Researcher: The target is a transcriptional regulator from Burkholderiales, or possibly one domain of it: MKVGIATVEKYKARTMAIARGEYVPSADEPKAWFRSLETLAQVLSAKNRALLALIAETNPASLNELVEKAGRAKSNLSRTLRTMESYGLVHFEEGHRREIAPRVTYSGVELEMTFQ

The starting antibody Fv is: VH: DVQLQESGPSLVKPSQTLSLTCSVTGDSFDFQSWSWIRKFPGNRLEYMGYVNIAGRAYYNPSLKSRISITRDTSKNQYYLDLNSVTTEDTATYYCANNELDYWGQGTLVTVSA VL: DIVLTQSPATLSVTPGNSVSLSCRASQSDYDESHWYQQKSHESPRLLIKYADELHSGIPSRFRGRGRGTRFRLSINSVETEDFGMYFCQQTDLINFTFGGGTKLEIK

The two are predicted to dock like this:
């Protein structure tokens, strides 16, 4: 999954240019955008990357199963998973008896950033 | 500083598809998912579903066979399609961000013959 | 399916008095409880998030508390602008559920 960094102002300008038909995003552009490296680091912290690895390795059947394996509070995991899902890093599948199972969507993340 | 606005028809005939648009302007950077909610006569709220920035949608199971929520990233617009409507689908329809702290003004849709 | 039961259905109060609204969830696995206000002809407004966090711009007379299946919204010294509908809402990953509402009206 390719991700990018943009200021709020540049992101708003990009969104407006797209809406006006002045800019057509290429398929190679980042799929998710973060306002800063600090925000990206919060979402992809070492703790959160370990969680993604645990999900990919164990394919838990439910949130409760992940809670047991991760040893974290359920409310904390729920918030983290929904944040990751909103960025497209995680998705949810309906499992047995309508339980919701988290899944990792991509094997990794590629950051596109320039120093200009 | 985020603005949401619902638009679409105010009257839809039974068995038709209800189609609404949510237009989002302003500082929406931290809001990666967008929801649809409706309020029935009698003040009952029902969460309908959401779509994320990747285009993946999740729906209320009671609506799953009739609902579609989609995104046009080229327009920063989010769409609700509700198929095979009946008079029981008469409601005020809202779009909101996924955390439900920013709401549009709502649009009343009446389903009537 | 989760059911959120709010009580009372209607609460009449004289401005200046304090009130407490109740929300009971059918299941205890949902840790994300929120409270919304909706006045006549307005969109819902978030008051309290995560059971007890006051949302930005909401007056401190609003207070949330609870855990597990039982949640409350308190309003100290009700003001005339507080009359309207109040909804609890819970989230379980992708499932969002609203309670049936409590109408707060002038006595």
């Amino acid at each position: 999954m390719k991700v990018g960094i943009a200021t709020v102002e540049k992101y708003k300008a990009r969104t407006m240019a797209i809406a006006r038909g002045e800019y057509v995003p290429s398929a190679d552009e980042p799929k998710a955008w973060f306002r800063s490296l600090e925000t990206l680091a919060q979402v992809l912290s070492a703790k959160n990357r370990a969680l993604l690895a645990l999900i990919a390795e164990t394919n838990p059947a439910s949130l409760n199963e992940l809670v047991e394996k991760a040893g974290r509070a359920k409310s904390n995991l729920s918030r983290t998973l929904r944040t990751m899902e909103s960025y497209g890093l995680v998705h949810f599948e309906e499992g047995h008896r309508r339980e919701i199972a988290p899944r990792v969507t991509y094997s990794g993340v590629e950051l596109e950033m320039t120093f200009q | 500083d985020v603005q949401l606005q619902e638009s679409g028809p105010s009257l839809v005939k039974p068995s038709q598809t209800l189609s609404l648009t949510c237009s989002v302007t302003g500082d929406s950077f931290d809001f990666q998912s967008w929801s649809w909610i409706r309020k029935f006569p009698g003040n009952r709220l029902e969460y309908m579903g959401y779509v994320n920035i990747a285009g993946r949608a999740y729906y209320n199971p009671s609506l799953k066979s009739r609902i579609s929520i989609t995104r046009d990233t080229s327009k920063n617009q989010y769409y609700l399609d509700l198929n095979s409507v009946t008079t029981e689908d008469t409601a005020t329809y809202y779009c909101a961000n996924n955390e439900l702290d920013y709401w549009g003004q709502g649009t009343l849709v009446t389903v009537s013959a | 399916d989760i059911v959120l039961t709010q009580s009372p259905a209607t609460l009449s109060v004289t401005p200046g008095n304090s009130v407490s609204l109740s929300c009971r969830a059918s299941q205890s696995d949902y840790d994300e409880s929120h409270w919304y206000q909706q006045k006549s002809h307005e969109s819902p407004r978030l008051l309290i998030k995560y059971a007890d966090e006051l949302h930005s711009g909401i007056p401190s007379r609003f207070r949330g508390r609870g855990r597990g299946t039982r949640f409350r919204l308190s309003i100290n010294s009700v003001e005339t602008e507080d009359f309207g509908m109040y909804f609890c809402q819970q989230t379980d990953l992708i499932n969002f559920t609203f309670g049936g509402g409590t109408k707060l009206e002038i006595k």

Where does it sit?

Modeller: The heavy chain reaches from target Y11, W33 and R35 across to E85, S86 and F92. The light chain follows the target helix bearing K74, S78, R79 and R82, and also meets F92 and I100. Numbering is sequential along each chain. All structures and outcomes here, whether gains, losses or ties, are computational predictions, not measurements.

Researcher: What does heavy-chain R56->H / light-chain D31->G do?

Modeller: It scores level with the start, which remains the working design. Histidine rests against target H91 as arginine did, while glycine gives up a contact with target S75. Neither original side chain seems essential.

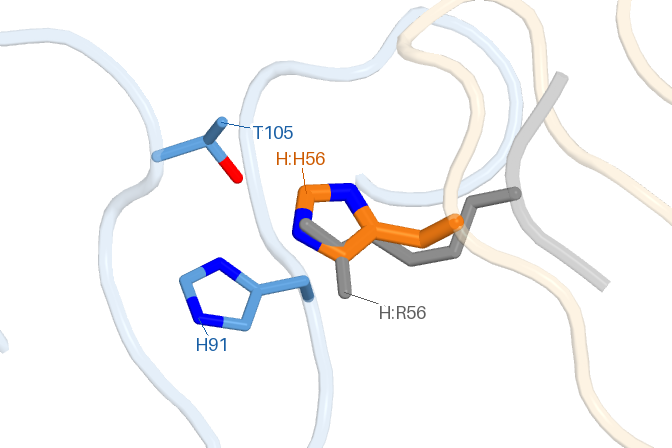
Heavy-chain R56->H near target H91 and T105, with the old side chain gray, the new one orange and target residues blue. These views use one predicted model apiece and draw its polar contacts as dashes; the description keeps to bonds found in a majority of the models.

Researcher: And heavy-chain Y50->L / light-chain D29->M / light-chain Y50->G?

Modeller: Predicted binding is weaker. Leucine cannot make the tyrosine's hydrogen bond to target E85, methionine loses the salt bridge to target K74, and glycine hardly reaches target R79. Any of these losses could be responsible.

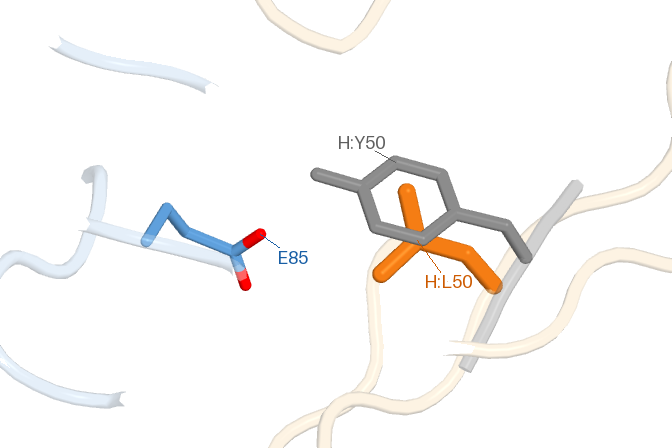
Heavy-chain Y50->L beside target E85.

Researcher: What about heavy-chain I53->Q alone, in CDR-H2?

Modeller: This mutant is predicted to bind more tightly and becomes the working design. Isoleucine lay against target Y87. Glutamine meets target A32, hydrogen-bonds to the W33 backbone and makes a backbone-to-backbone bond with S86. Exposed target backbone probably suits its polar amide. Light-chain D1 also gains a salt bridge to target R98.

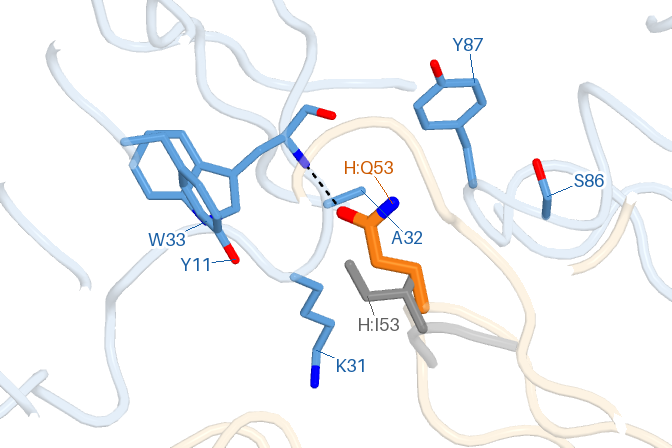
Heavy-chain I53->Q among target Y11, A32, W33, S86 and Y87.

Researcher: How does heavy-chain S33->T compare?

Modeller: Predicted binding is essentially unchanged, so serine stays. Threonine's extra methyl firms up a faint contact with target S86, but heavy-chain D30 loses its salt bridge to target R35.

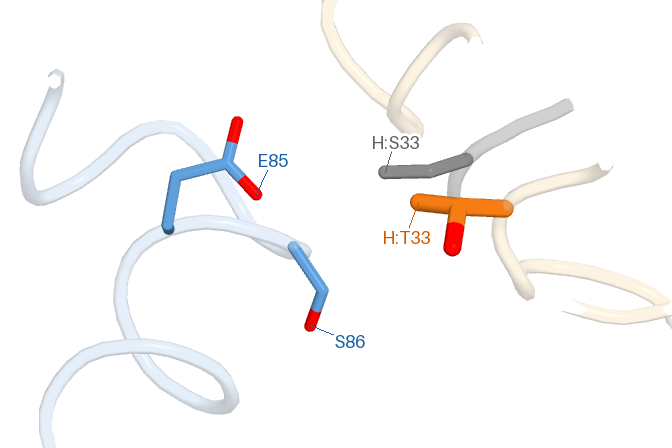
Heavy-chain S33->T next to target E85 and S86.

Researcher: Take heavy-chain F29->D / light-chain N95->H.

Modeller: The mutant ties with the working design and is set aside. Aspartate abandons phenylalanine's contacts with target A6, Y11, W33, F34 and R35, only grazing the last. In CDR-L3, histidine hydrogen-bonds to target E94 and leans on I100, which asparagine scarcely reached. A loss and a gain may be cancelling.

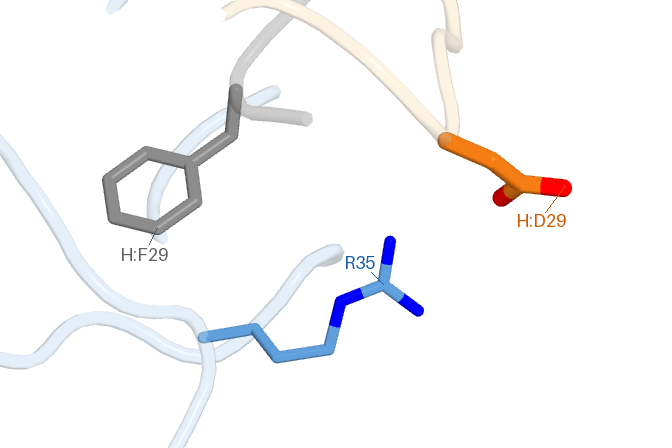
Heavy-chain F29->D near target R35, with the old binder laid onto the new pose.

Researcher: What happens with heavy-chain A54->V / light-chain D31->S / light-chain N95->Y?

Modeller: It is expected to be a stronger binder, and all three changes enter the working design. Valine settles against target G88, which alanine only brushed. Serine, like aspartate, is marginal at target S75. Tyrosine hydrogen-bonds to target E94 and lies against R98 and I100. The larger side chains plausibly fill spare room, though none can be credited separately.

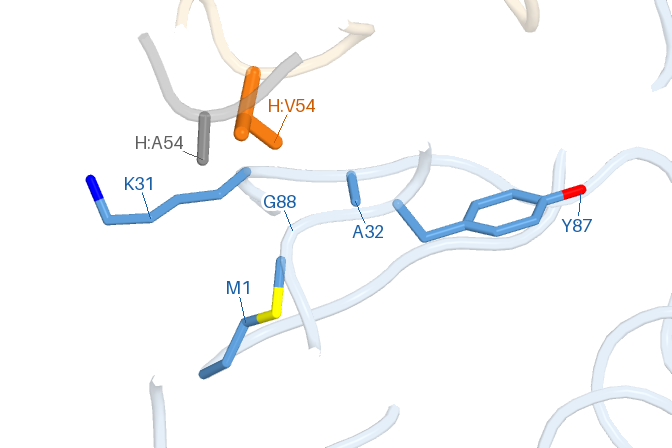
Heavy-chain A54->V near target K31, A32, Y87 and G88.

Researcher: And light-chain E32->D / light-chain I94->Y?

Modeller: It scores about the same and is not kept. The shorter acid still hydrogen-bonds to target S78 and pairs with R82. Tyrosine covers target F92 and I100 just as isoleucine did, so its bulk appears to add little.

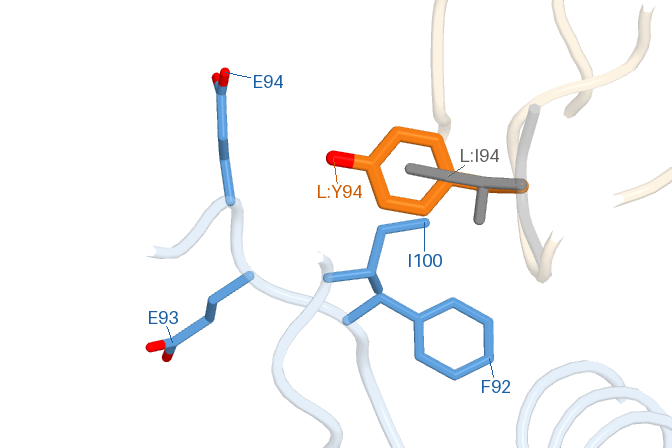
Light-chain I94->Y by target F92, E94 and I100.

Researcher: Does a hydroxyl matter in light-chain F96->Y?

Modeller: Predicted binding holds steady, so phenylalanine stays. It had no consistent target contact, whereas tyrosine hydrogen-bonds to target R82. That arginine already pairs with light-chain E32, so another partner may be worth little.

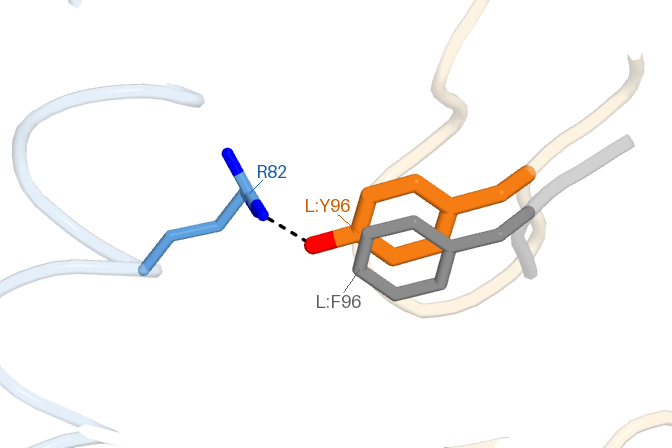
Light-chain F96->Y beside target R82.

Researcher: What of heavy-chain G26->Q / heavy-chain N52->K / light-chain E32->Q?

Modeller: This mutant is predicted to bind much more weakly, and the pose shifts. Heavy-chain position 26 loses its backbone hydrogen bond to target K12. Lysine forms a salt bridge with target E85 but gives up asparagine's contact with S86. Light-chain Q32 loses target S78 and R82, bonding to the S75 backbone instead. Since aspartate was tolerated there, the missing charge is one suspect.

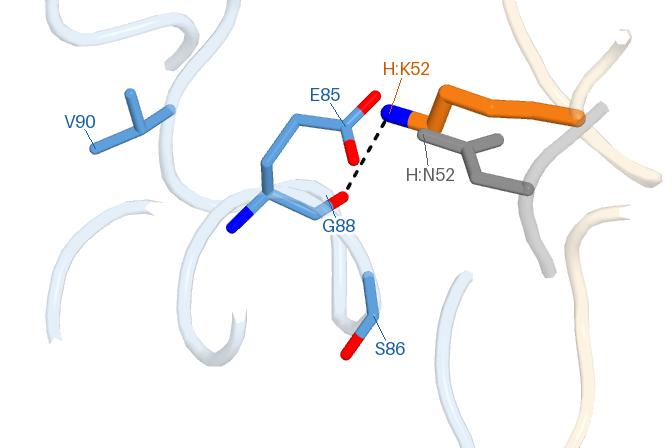
Heavy-chain N52->K near target E85, S86 and G88.

Researcher: How about heavy-chain Q53->D / light-chain Y50->N?

Modeller: It scores far below the working design. Aspartate loses glutamine's contact with target A32 and its bonds to the W33 and S86 backbones, while asparagine scarcely reaches target R79. Aspartate is shorter and has no side-chain hydrogen-bond donor, which may hurt, but the lost tyrosine could matter too.

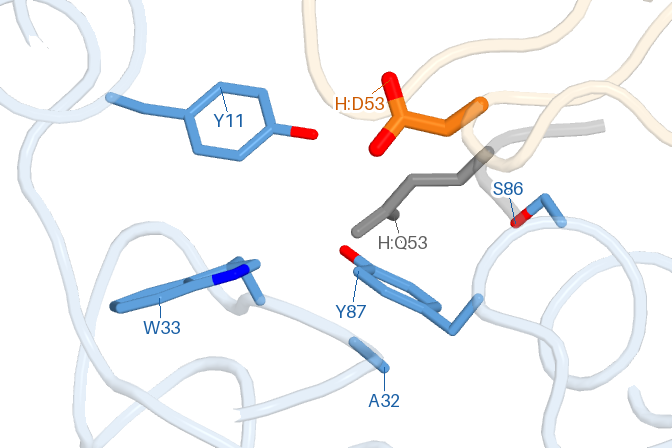
Heavy-chain Q53->D among target Y11, A32, W33, S86 and Y87.

Researcher: What does light-chain Y95->F do?

Modeller: By the model, it is about as likely to bind, and tyrosine is retained. The hydrogen bond to target E94 goes, while the ring still rests against R98 and I100. That suggests the ring matters more than the hydroxyl.

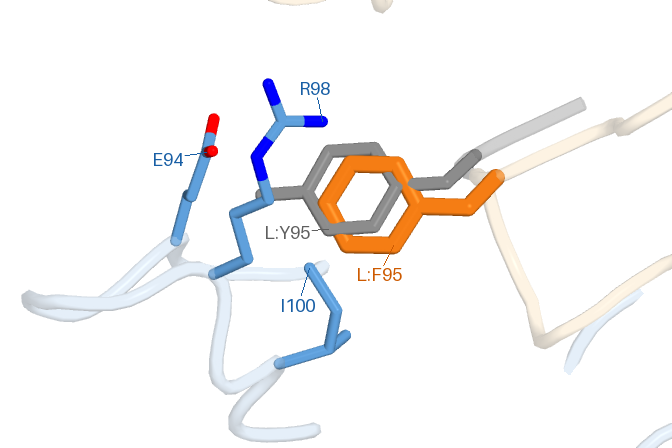
Light-chain Y95->F by target E94, R98 and I100.

Researcher: And heavy-chain D30->S / light-chain Y30->N?

Modeller: The mutant scores on a par with the working design, which stands. Heavy-chain D30 has no stable target contact by now, and serine picks up target Y11. Asparagine lies against target K74 as tyrosine did, so that spot does not seem to need a ring.

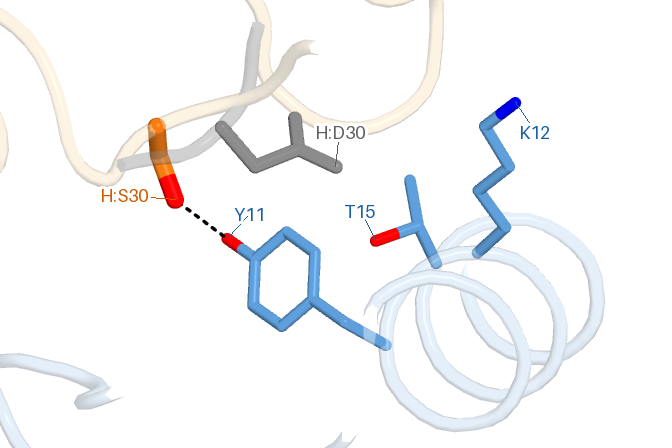
Heavy-chain D30->S near target Y11, K12 and T15.

Researcher: What about heavy-chain F31->S / light-chain Y50->F / light-chain L93->F?

Modeller: It is expected to be a weaker binder. Serine loses the ring's contacts with target Y11, W33 and R35, although heavy-chain F29 partly takes over. Light-chain F50 still meets target R79. Light-chain F93 keeps target L63, S78 and I100 but loses L81 and F92, perhaps fitting that hydrophobic patch less well than leucine. The blame cannot be divided.

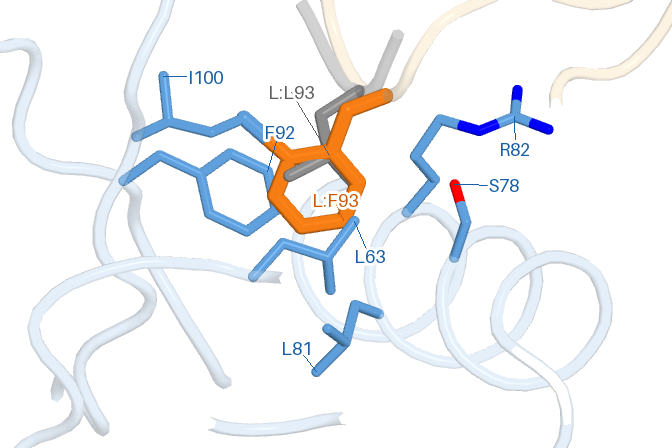
Light-chain L93->F among target L63, S78, L81, F92 and I100.

Researcher: How does heavy-chain S28->W / heavy-chain D30->I fare, in CDR-H1?

Modeller: Predicted binding is stronger, and the working design takes both changes. Neither old residue had a lasting target contact. Now tryptophan lies against target R35, and isoleucine against Y11 and W33. Covering those aromatics and arginine's long side chain probably helps. Heavy-chain Q53 also rearranges, trading target A32 and W33 for Y87 and closer engagement with S86.

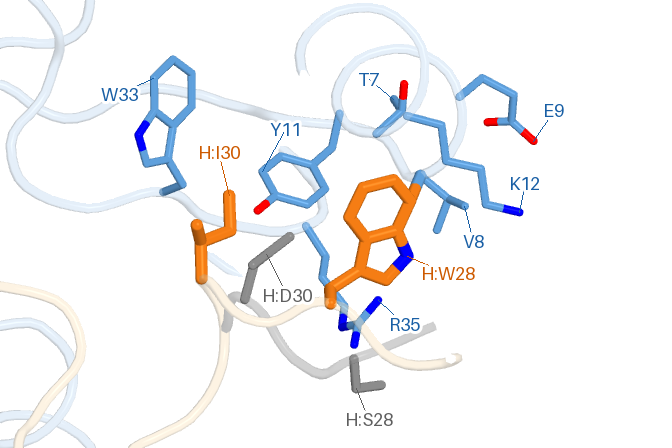
Heavy-chain S28->W / heavy-chain D30->I near target V8, Y11, W33 and R35.

Researcher: And light-chain Y95->P?

Modeller: This mutant is less likely to bind, by the model. Proline loses tyrosine's contacts with target E94, R98 and I100. Light-chain T91 and L93 also slip off target R82 and L63 respectively, so proline may distort the loop as well as remove the ring.

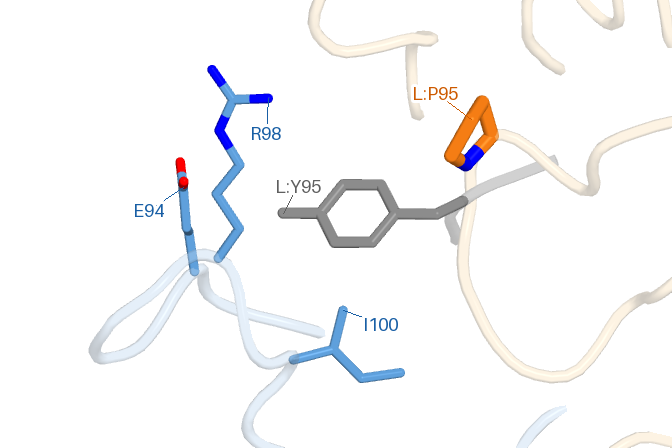
Light-chain Y95->P by target E94, R98 and I100.

Researcher: What happens with heavy-chain Y50->M / heavy-chain N52->L?

Modeller: Predicted binding is far weaker. Both original residues hydrogen-bonded to target E85. Methionine makes no steady contact, and leucine merely leans on the glutamate, probably leaving its charge poorly satisfied. Heavy-chain Q53 also loses its bonds to target S86.

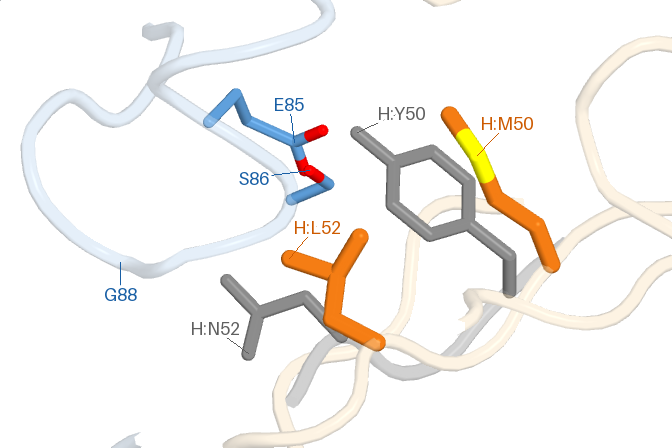
Heavy-chain Y50->M / heavy-chain N52->L around target E85, S86 and G88.

Researcher: Which design comes out best overall?

Modeller: The one carrying heavy-chain S28->W / D30->I / I53->Q / A54->V and light-chain D31->S / N95->Y. It scores far above the start, and its interface is predicted with confidence.

Its sequence is: VH: DVQLQESGPSLVKPSQTLSLTCSVTGDWFIFQSWSWIRKFPGNRLEYMGYVNQVGRAYYNPSLKSRISITRDTSKNQYYLDLNSVTTEDTATYYCANNELDYWGQGTLVTVSA VL: DIVLTQSPATLSVTPGNSVSLSCRASQSDYSESHWYQQKSHESPRLLIKYADELHSGIPSRFRGRGRGTRFRLSINSVETEDFGMYFCQQTDLIYFTFGGGTKLEIK

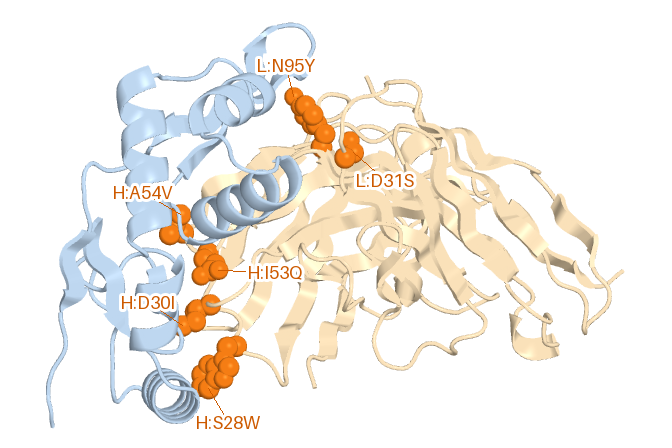
The final complex, with the target pale blue, the binder pale orange and side chains that differ from the start as orange spheres.

Researcher: So what does this target want from a binder?

Modeller: The predictions favor a polar center with close packing on either side. Target E85 is best served by hydrogen-bond donors, heavy-chain Y50 and N52, with glutamine at heavy-chain 53 beside target S86. Target S78 and R82 suit an acid of either length at light-chain 32.

On one flank, target Y11, W33 and R35 favor hydrophobic or aromatic cover from heavy-chain W28, I30 and F31, with V54 near target G88. On the other, light-chain L93 and I94 meet target F92 and I100, and an aromatic ring at light-chain 95 covers target R98 and I100. Light-chain Y50 rests against target R79.

The predictions argue against proline at light-chain 95. With less certainty, because the changes come in groups, they also disfavor hydrophobic replacements for the partners of target E85, lysine at heavy-chain 52, aspartate at heavy-chain 53, a neutral light-chain 32, and small residues at heavy-chain 31 or light-chain 50.